Designing a minibinder against CutA

The target is the divalent-cation tolerance protein CutA from Thermodesulfobacteriota. The binder has 67 residues, forming two helices joined by a loop.

Target sequence: MCGGVIMNKYIQVVTTFEKYEEAKKVAEQLVAARLTACVQIVPNCHSVYRWQGKVESAHEIVCTMKSRLDLFPRLCEAITSMHSYEVPEIVATEIIDASPEYLNWLDRELLPQQDD

Starting binder: QQEEEEEELEAILFEIFLEIVRALKKRLGGGEDRRASRKAREEFHQAFDEARDAFREAREELREALQ

Modelled complex:
């Protein structure tokens, strides 16, 4: 019975790092803590953004990860704490659907939902 | 039941690790100015590595104690 509309909401979260080794270390900690099931690290991103009234550019490392919406506050806090930037980019988008076996794997690897 | 207790204790330990990392970042002055603080960010990365290694060892000792 696929199509359970709001049982679990899965999310993809994006953040960026200045250095690959920082991205790798943070990703490993997040996976070990089961706040995300997997992190994809993409090393060659050219970012253009506004900062303190100016347009700036940087080469950055992009991390995309899969998690669950109820975990986002903890995931966001962990990334912010471990990130060398004071205000890192951390953005979640909803995963509308995914293959059932993939979702089962996500559920097994993520921290369990709290019972009520 | 024992598995649930282990997971709760590991979650607490990770939160302690994050508090230590936040304190290290604040003490080293990292992250206040992205460009002007590059040396501070490098020092933070080194301190982070040391804290992470200590945390990994503490987790292993906790798991052994719970066996």
């Amino acid at each position: 019975m696929c199509g359970g509309v709001i049982m679990n909401k899965y999310i993809q979260v994006v953040t960026t790092f200045e250095k690959y080794e920082e991205a790798k270390k943070v990703a490993e900690q997040l996976v070990a803590a089961r706040l995300t099931a997997c992190v994809q690290i993409v090393p060659n991103c050219h970012s253009v953004y506004r900062w303190q009234g100016k347009v700036e550019s940087a080469h950055e490392i992009v991390c995309t990860m899969k998690s669950r919406l109820d975990l986002f506050p903890r995931l966001c806090e962990a990334i912010t704490s471990m990130h060398s930037y004071e205000v890192p980019e951390i953005v979640a988008t909803e995963i509308i659907d995914a293959s059932p076996e993939y979702l089962n794997w996500l559920d097994r690897e993520l921290l369990p939902q709290q019972d009520d | 039941q024992q598995e649930e207790e282990e997971e709760e204790l590991e979650a607490i330990l990770f939160e302690i690790f994050l508090e230590i990392v936040r304190a290290l970042k604040k003490r080293l002055g990292g992250g206040e100015d992205r460009r002007a603080s590059r040396k501070a960010r490098e020092e933070f990365h080194q301190a982070f590595d040391e804290a992470r290694d200590a945390f990994r060892e503490a987790r292993e000792e906790l798991r052994e104690a719970l066996q």

The site on CutA includes helical stretches at Glu22–Ala33 and Glu77–Met82, loop residues such as Glu18, Lys19 and His83–Val87, and strand residues including Tyr49 and Trp51.

All structures and outcomes here come from computation, and no affinity has been measured. Each round makes replacements in the binder and compares the result with the reference, the best design so far. The first reference is the starting binder, which cannot be placed reliably on the target.

Round 1. L18S/R34M/R41T comes out behind in the prediction and is dropped. It swaps a leucine in the first helix for a small polar residue and removes arginines from the loop and second helix. Neither design has a dependable pose, so contacts cannot explain the difference.

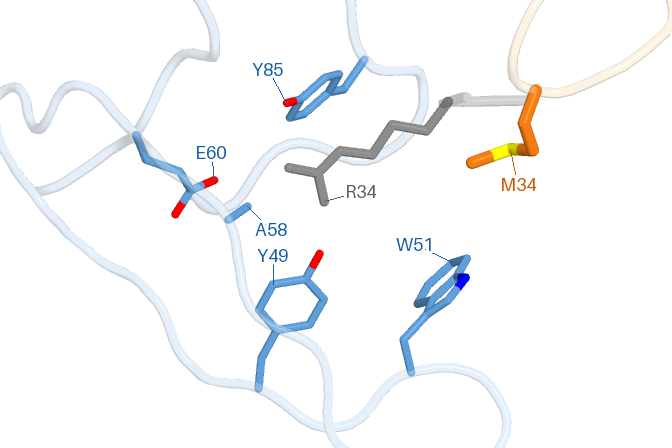
R34M near target Tyr49, Trp51 and Tyr85, with the old side chain gray, the new one orange and target residues blue. The close-ups each come from a single predicted structure, whose polar contacts are dashed; the discussion ignores those that don't recur across predictions.

Round 2. V21L/R34P/H45Y leaves the prediction about level, and the reference stays. A larger aliphatic residue in the first helix, a loop proline and a tyrosine in the second helix still yield no settled placement.

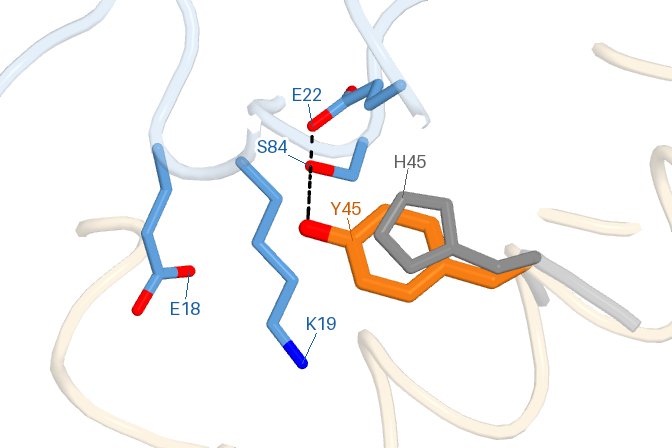
H45Y with target Glu18, Lys19, Glu22 and Ser84.

Round 3. F14M/V21D/F44V/R52S is predicted to destabilize the complex and is discarded. Losing two aromatic rings and putting a charge in place of a valine may weaken the helices' nonpolar surface, though there is no reliable pose to check this against.

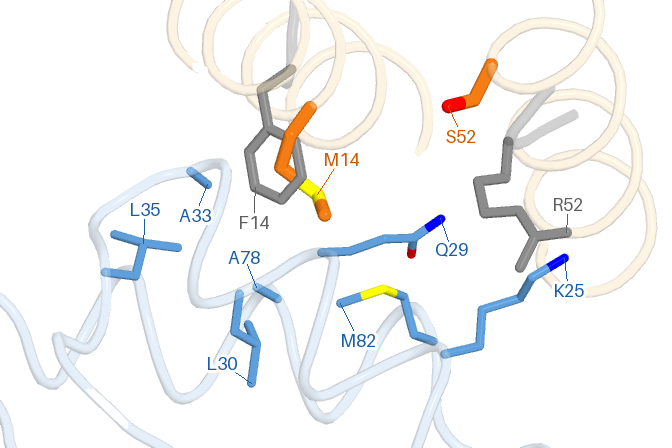
F14M and R52S with target residues including Lys25, Gln29, Ala33 and Met82.

Round 4. R34M alone comes out ahead in the prediction and becomes the reference. The binder now has a credible pose, in which its loop residue Met34 only grazes target Ser84. So light a contact does not explain the gain; a flexible, uncharged side chain may simply let the loop settle. The same replacement appears in round 1, suggesting that L18S, R41T or both cancel its benefit there.

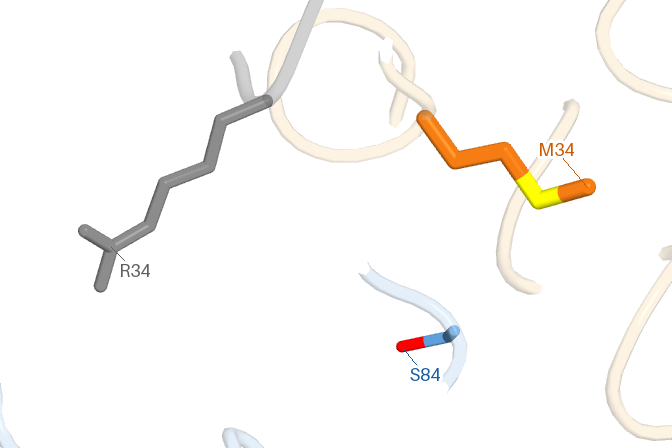
R34M beside target Ser84, with the old binder overlaid on the new pose.

Round 5. With D33K/M34S/R35L/F48V, the design falls behind in the prediction and is not kept. The pose becomes uncertain again. In the reference, binder Arg35 rests on target Tyr85, binder Phe48 lies against target Lys25 and Met82, and binder Asp33 brushes target Trp51, Tyr85 and Glu86. Shortening the side chains at 35 and 48 could remove needed packing, but the variant also reverses a charge and gives up Met34.

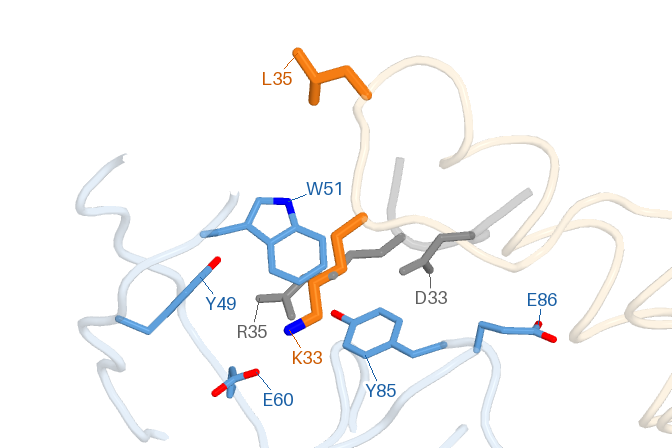
R35L and D33K, overlaid on the earlier pose, near target Tyr49, Trp51, Tyr85 and Glu86.

Round 6. R35K/H45R/R52L is predicted to stabilize the complex greatly, and all three replacements carry forward. In the second helix, His45 merely packs on target Glu22, whereas Arg45 forms salt bridges with target Glu18 and Glu22 and a hydrogen bond to target Ser84, at the price of lying near the positive target Lys19. Binder Leu52 removes a like-charge pairing with target Lys25 and packs on that lysine and target Gln29. Binder Lys35 keeps the contact with target Tyr85 and adds a hydrogen bond to target Tyr49.

Elsewhere, binder Met34 gains packing on target Trp51 and backbone-to-backbone hydrogen bonds with target Glu86 and Val87, while binder Leu18 and Phe48 lose their packing on target Ser81 and Lys25, respectively. Better charge matching is a likely contributor, but no single replacement can take the credit.

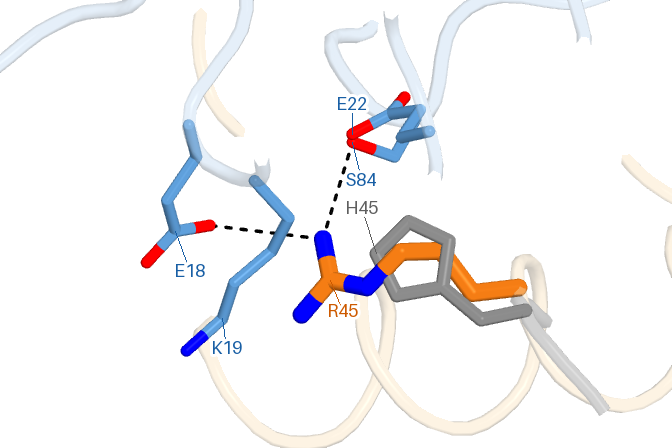
H45R with target Glu18, Lys19, Glu22 and Ser84.

Round 7. E15H makes no clear difference to the prediction and is not adopted. Glu15, in the binder's first helix, just reaches target Arg74, and His15 has no lasting target contact. Packing on target Ser81 passes from binder Arg22 to Leu18. Position 15 appears peripheral.

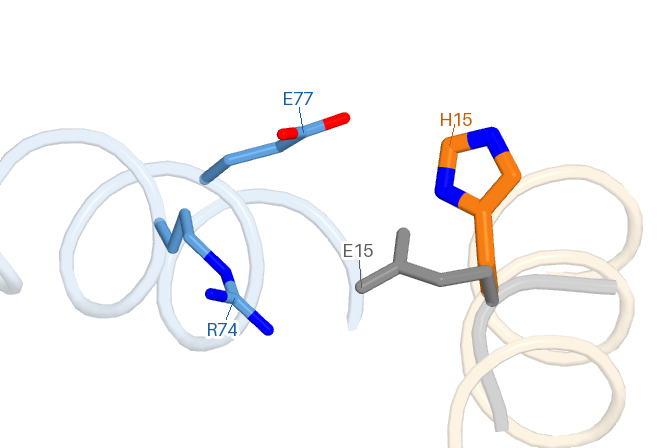
E15H near target Arg74 and Glu77.

Round 8. E7F/F17T/F48Y comes out far behind in the prediction and is dropped. No reliable pose remains. Binder Glu7 loses the charge that pairs with target Arg34. Binder Phe48 packs on target Met82 in the reference, and Phe17 lightly touches it, so adding hydroxyl groups at both positions may suit that nonpolar spot poorly.

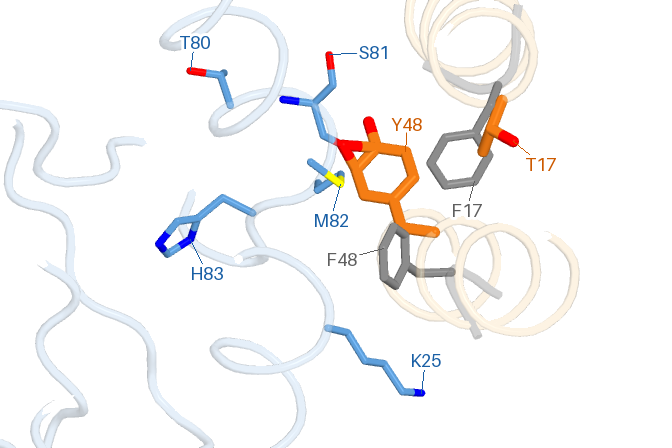
F48Y and F17T with target residues including Lys25, Ser81, Met82 and His83.

Round 9. E6L/G30D/M34P/R56L is predicted to destabilize the complex severely, and the reference holds. The variant has no dependable placement. Proline lacks a backbone NH and restricts the chain, which could disrupt the pairing of binder position 34 with target Glu86 and Val87. Leucine cannot reproduce the salt bridge from binder Arg56 to target Glu28. Binder Glu6 and Gly30 have little or no target contact to lose.

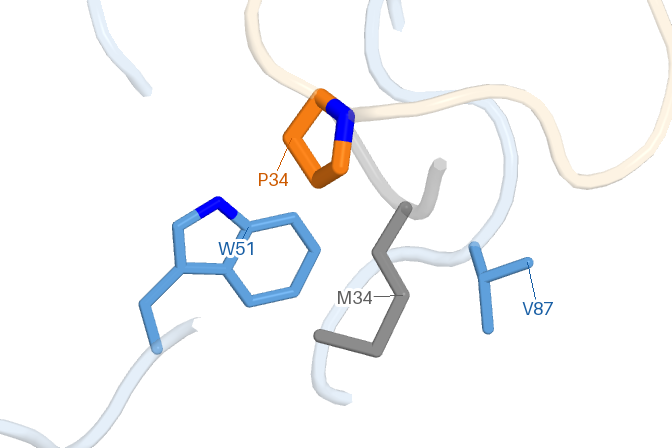
M34P, overlaid on the earlier pose, beside target Trp51 and Val87.

Round 10. For E7Y/R22S/K35Y/R45Y, the prediction puts the design far behind, and it is set aside. The pose is lost, and four charged binder residues become neutral. In the reference, Glu7 pairs with target Arg34, Arg22 with target Glu77, and Arg45 with target Glu18 and Glu22, while Lys35 hydrogen-bonds to target Tyr49. Serine and tyrosine can form hydrogen bonds but not salt bridges, a plausible reason for the drop.

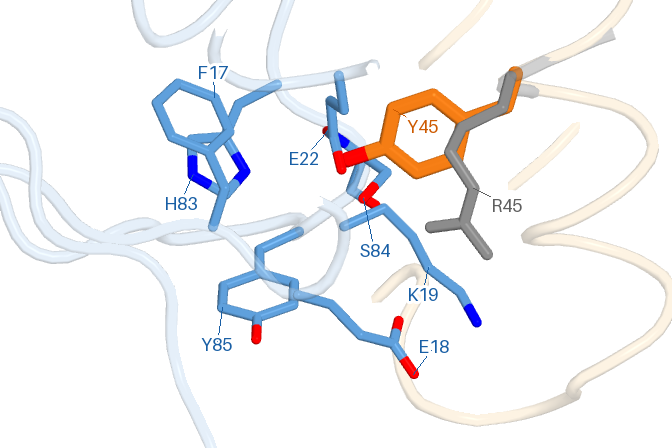
R45Y, overlaid on the earlier pose, with target residues including Glu18, Lys19, Glu22 and Ser84.

Round 11. A large predicted destabilization follows F14L/V21I/D33F/F55N, which is discarded. Its placement is uncertain. In the reference, binder Phe14 covers target Ala33 and Ala78, and binder Asp33 lies on target Trp51; binder Val21 and Phe55 touch the target only lightly. Leucine may cover the alanines less well, or a bulky ring may crowd the loop.

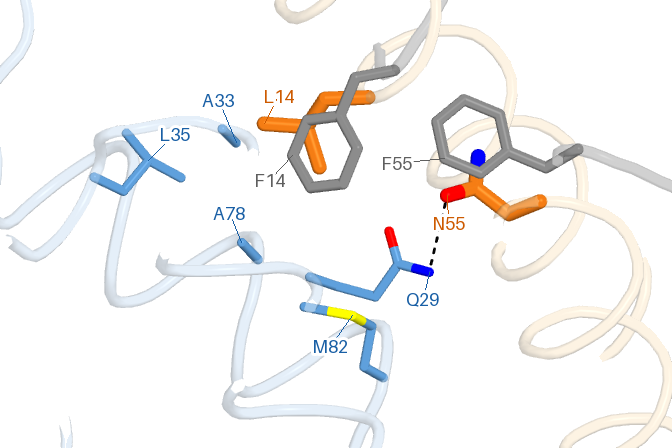
F14L and F55N with target residues including Gln29, Ala33 and Ala78.

Round 12. E5L/D33G/A36G/F55H comes out ahead in the prediction and becomes the reference. Binder position 5 stays clear of the target, and His55, like Phe55, only skims target Gln29. In the binder's loop, Gly33 trades packing on target Trp51 for light contact with it and target Glu86, while Gly36 barely meets Glu86. Binder Arg45 gains packing on target Ser84, and binder Arg22 loses it on target Ser81. These shifts do not clearly explain the gain, though glycines might help the loop fit, and removing Asp33 takes a negative charge from near target Glu86.

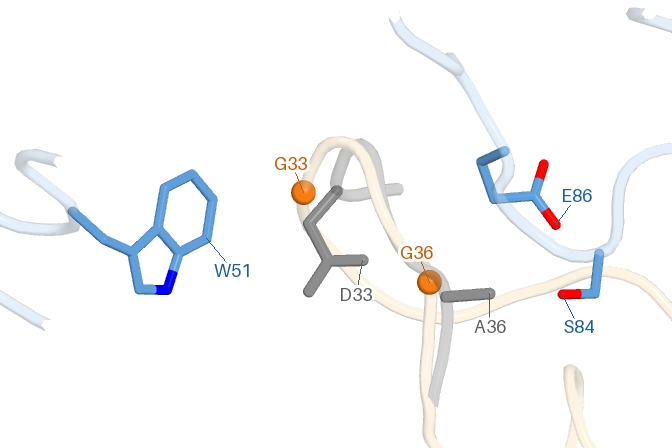
D33G and A36G with target Trp51, Ser84 and Glu86.

Round 13. G30D leaves predicted stability essentially unchanged and is not carried forward. Binder position 30 keeps its backbone hydrogen bond to target Glu86, although aspartate brings a like charge close. Binder Lys35 gains a backbone bond with the same glutamate, while binder Arg22 and Asp49 lose packing on target Glu77 and Lys25, respectively. These effects may offset each other, and they suggest that G30D is not the main problem in round 9.

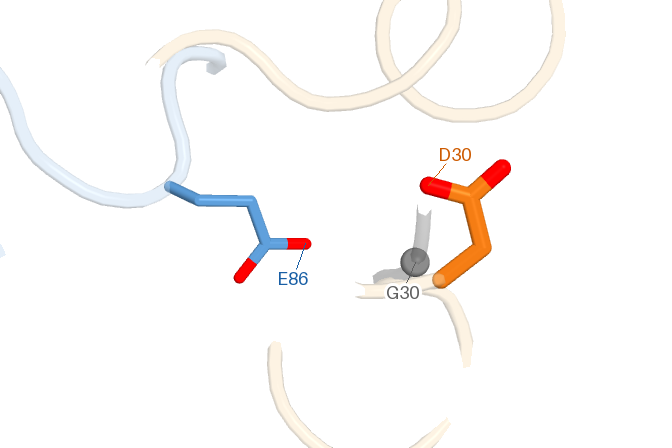
G30D beside target Glu86.

Round 14. F14Y/V21A/G36Q lands far behind in the prediction and is dropped. Binder Tyr14 keeps target Ala33 but loses target Leu35, and Ala21 packs on target Ser81 where Val21 meets Met82. Binder Gln36 adds hydrogen bonds to the backbone of target Ser84 and Glu86 and packs on target Tyr85 and Glu86. However, binder Met34 loses its backbone pairing and binder Lys35 leaves target Tyr85. The new contacts apparently cannot make up for the disturbed loop and reduced nonpolar packing.

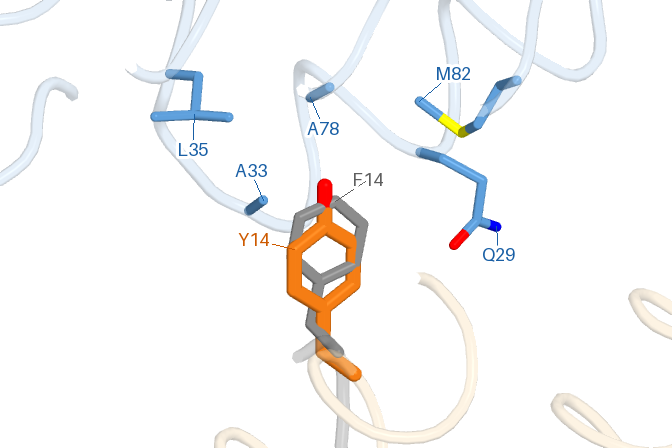
F14Y with target residues including Ala33, Leu35, Ala78 and Met82.

Round 15. R22N/K25T/K35D/R41H is predicted to destabilize the complex strongly, so the reference stands. No credible pose survives the replacement of four long, positive binder side chains. In the reference, Arg22 pairs with target Glu77 and Arg41 with target Glu18, Lys35 rests on target Tyr85, and Lys25 donates hydrogen bonds to the backbone of target Thr80, His83 and Tyr85. The substitutes probably lack both the reach and the charge for these roles.

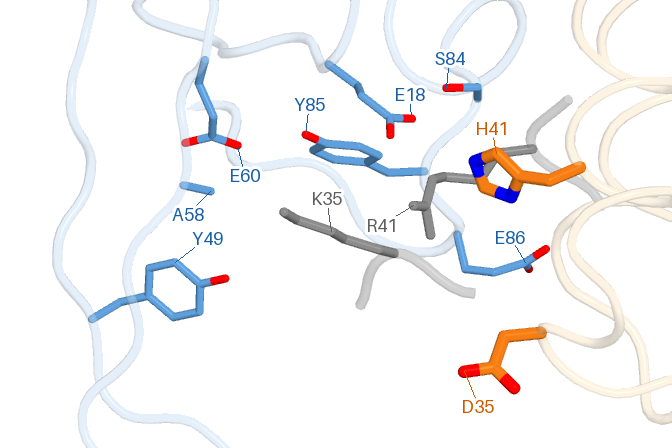
R41H and K35D, overlaid on the earlier pose, with target residues including Glu18, Glu60, Tyr85 and Glu86.

Round 16. F14L/G30N/M34F/R41K trails the reference by a wide margin in the prediction and is not kept. Yet much persists: binder Asn30 and Phe34 retain their backbone bonds, Phe34 adds packing on target Trp51, and binder Lys41 still pairs with target Glu18. Binder Lys35 even gains a salt bridge to target Glu60. Binder Leu14 exchanges target Leu35 for Ala32, while binder Leu18, Arg22 and Asp49 lose contacts with target Ala78, Ser81 and Lys25, respectively. The helices may sit less well, but the contacts do not account for so large a drop.

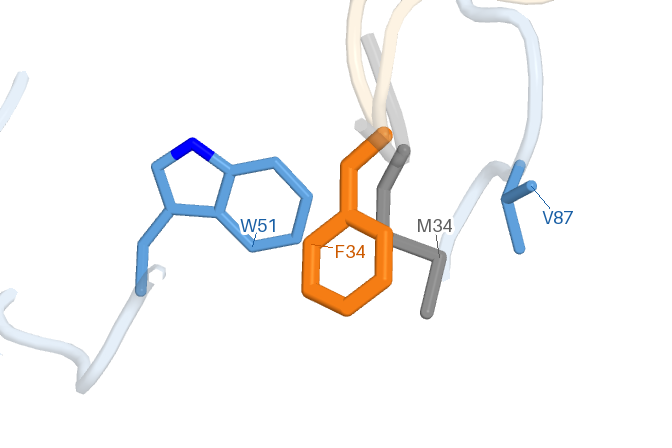
M34F with target Trp51 and Val87.

Round 17. F14L/R45N/D49W/L52W comes out far behind in the prediction and is discarded. It has no reliable pose. Binder Phe14 again loses its ring, Asn45 cannot form salt bridges with target Glu18 and Glu22, and Trp49 removes the charge paired with target Lys25. Tryptophans at binder positions 49 and 52 may also crowd the surface around that lysine.

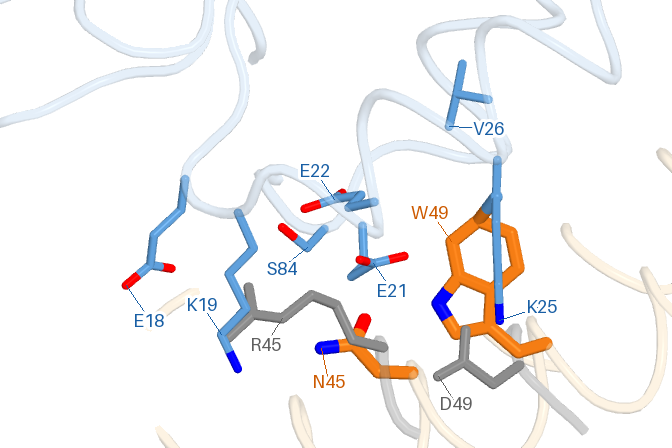
R45N and D49W with target residues including Glu18, Glu22, Lys25 and Ser84.

The best design overall is that of round 12, carrying E5L/D33G/R34M/R35K/A36G/H45R/R52L/F55H. It comes out far ahead of the start in the prediction, with a confidently modelled interface.

Final binder: QQEELEEELEAILFEIFLEIVRALKKRLGGGEGMKGSRKAREEFRQAFDEALDAHREAREELREALQ

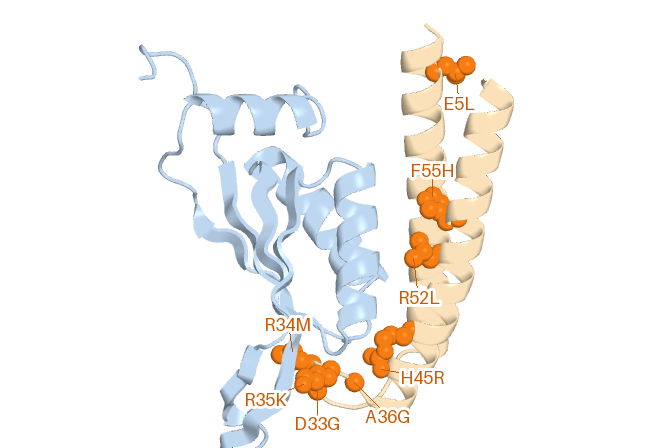
The whole final complex, with the target pale blue, the binder pale orange and side chains that differ from the start as orange spheres.

The predictions favor a nonpolar core around target Met82, supplied by binder Phe17, Leu18, Val21, Phe44 and Phe48, with Phe14 covering target Ala33 and Leu35. Every variant altering Phe14 comes out behind, though none changes it alone.

Around this core, they favor long, complementary charges on the binder: Arg41 and Arg45 toward the target's Glu18/Glu22 patch, Arg22 toward target Glu77, and Arg56 toward target Glu28. Binder Lys25 reaches the target backbone at Thr80, His83 and Tyr85. The target's own Lys25 is met by binder Asp49 and the neutral Leu52.

In the binder's loop, the favored arrangement has Met34 paired through its backbone with target Glu86 and Val87, Lys35 on target Tyr85, and glycines at 33 and 36. Binder positions 15 and 30 each tolerate the single replacement tested.

The predictions argue against shrinking the core residues or making them polar, removing the paired charges, placing a positive charge at binder position 52, and putting proline or large rings in the loop. Most of these cautions rest on combined replacements, so they are firmer as patterns than as rules for any single position.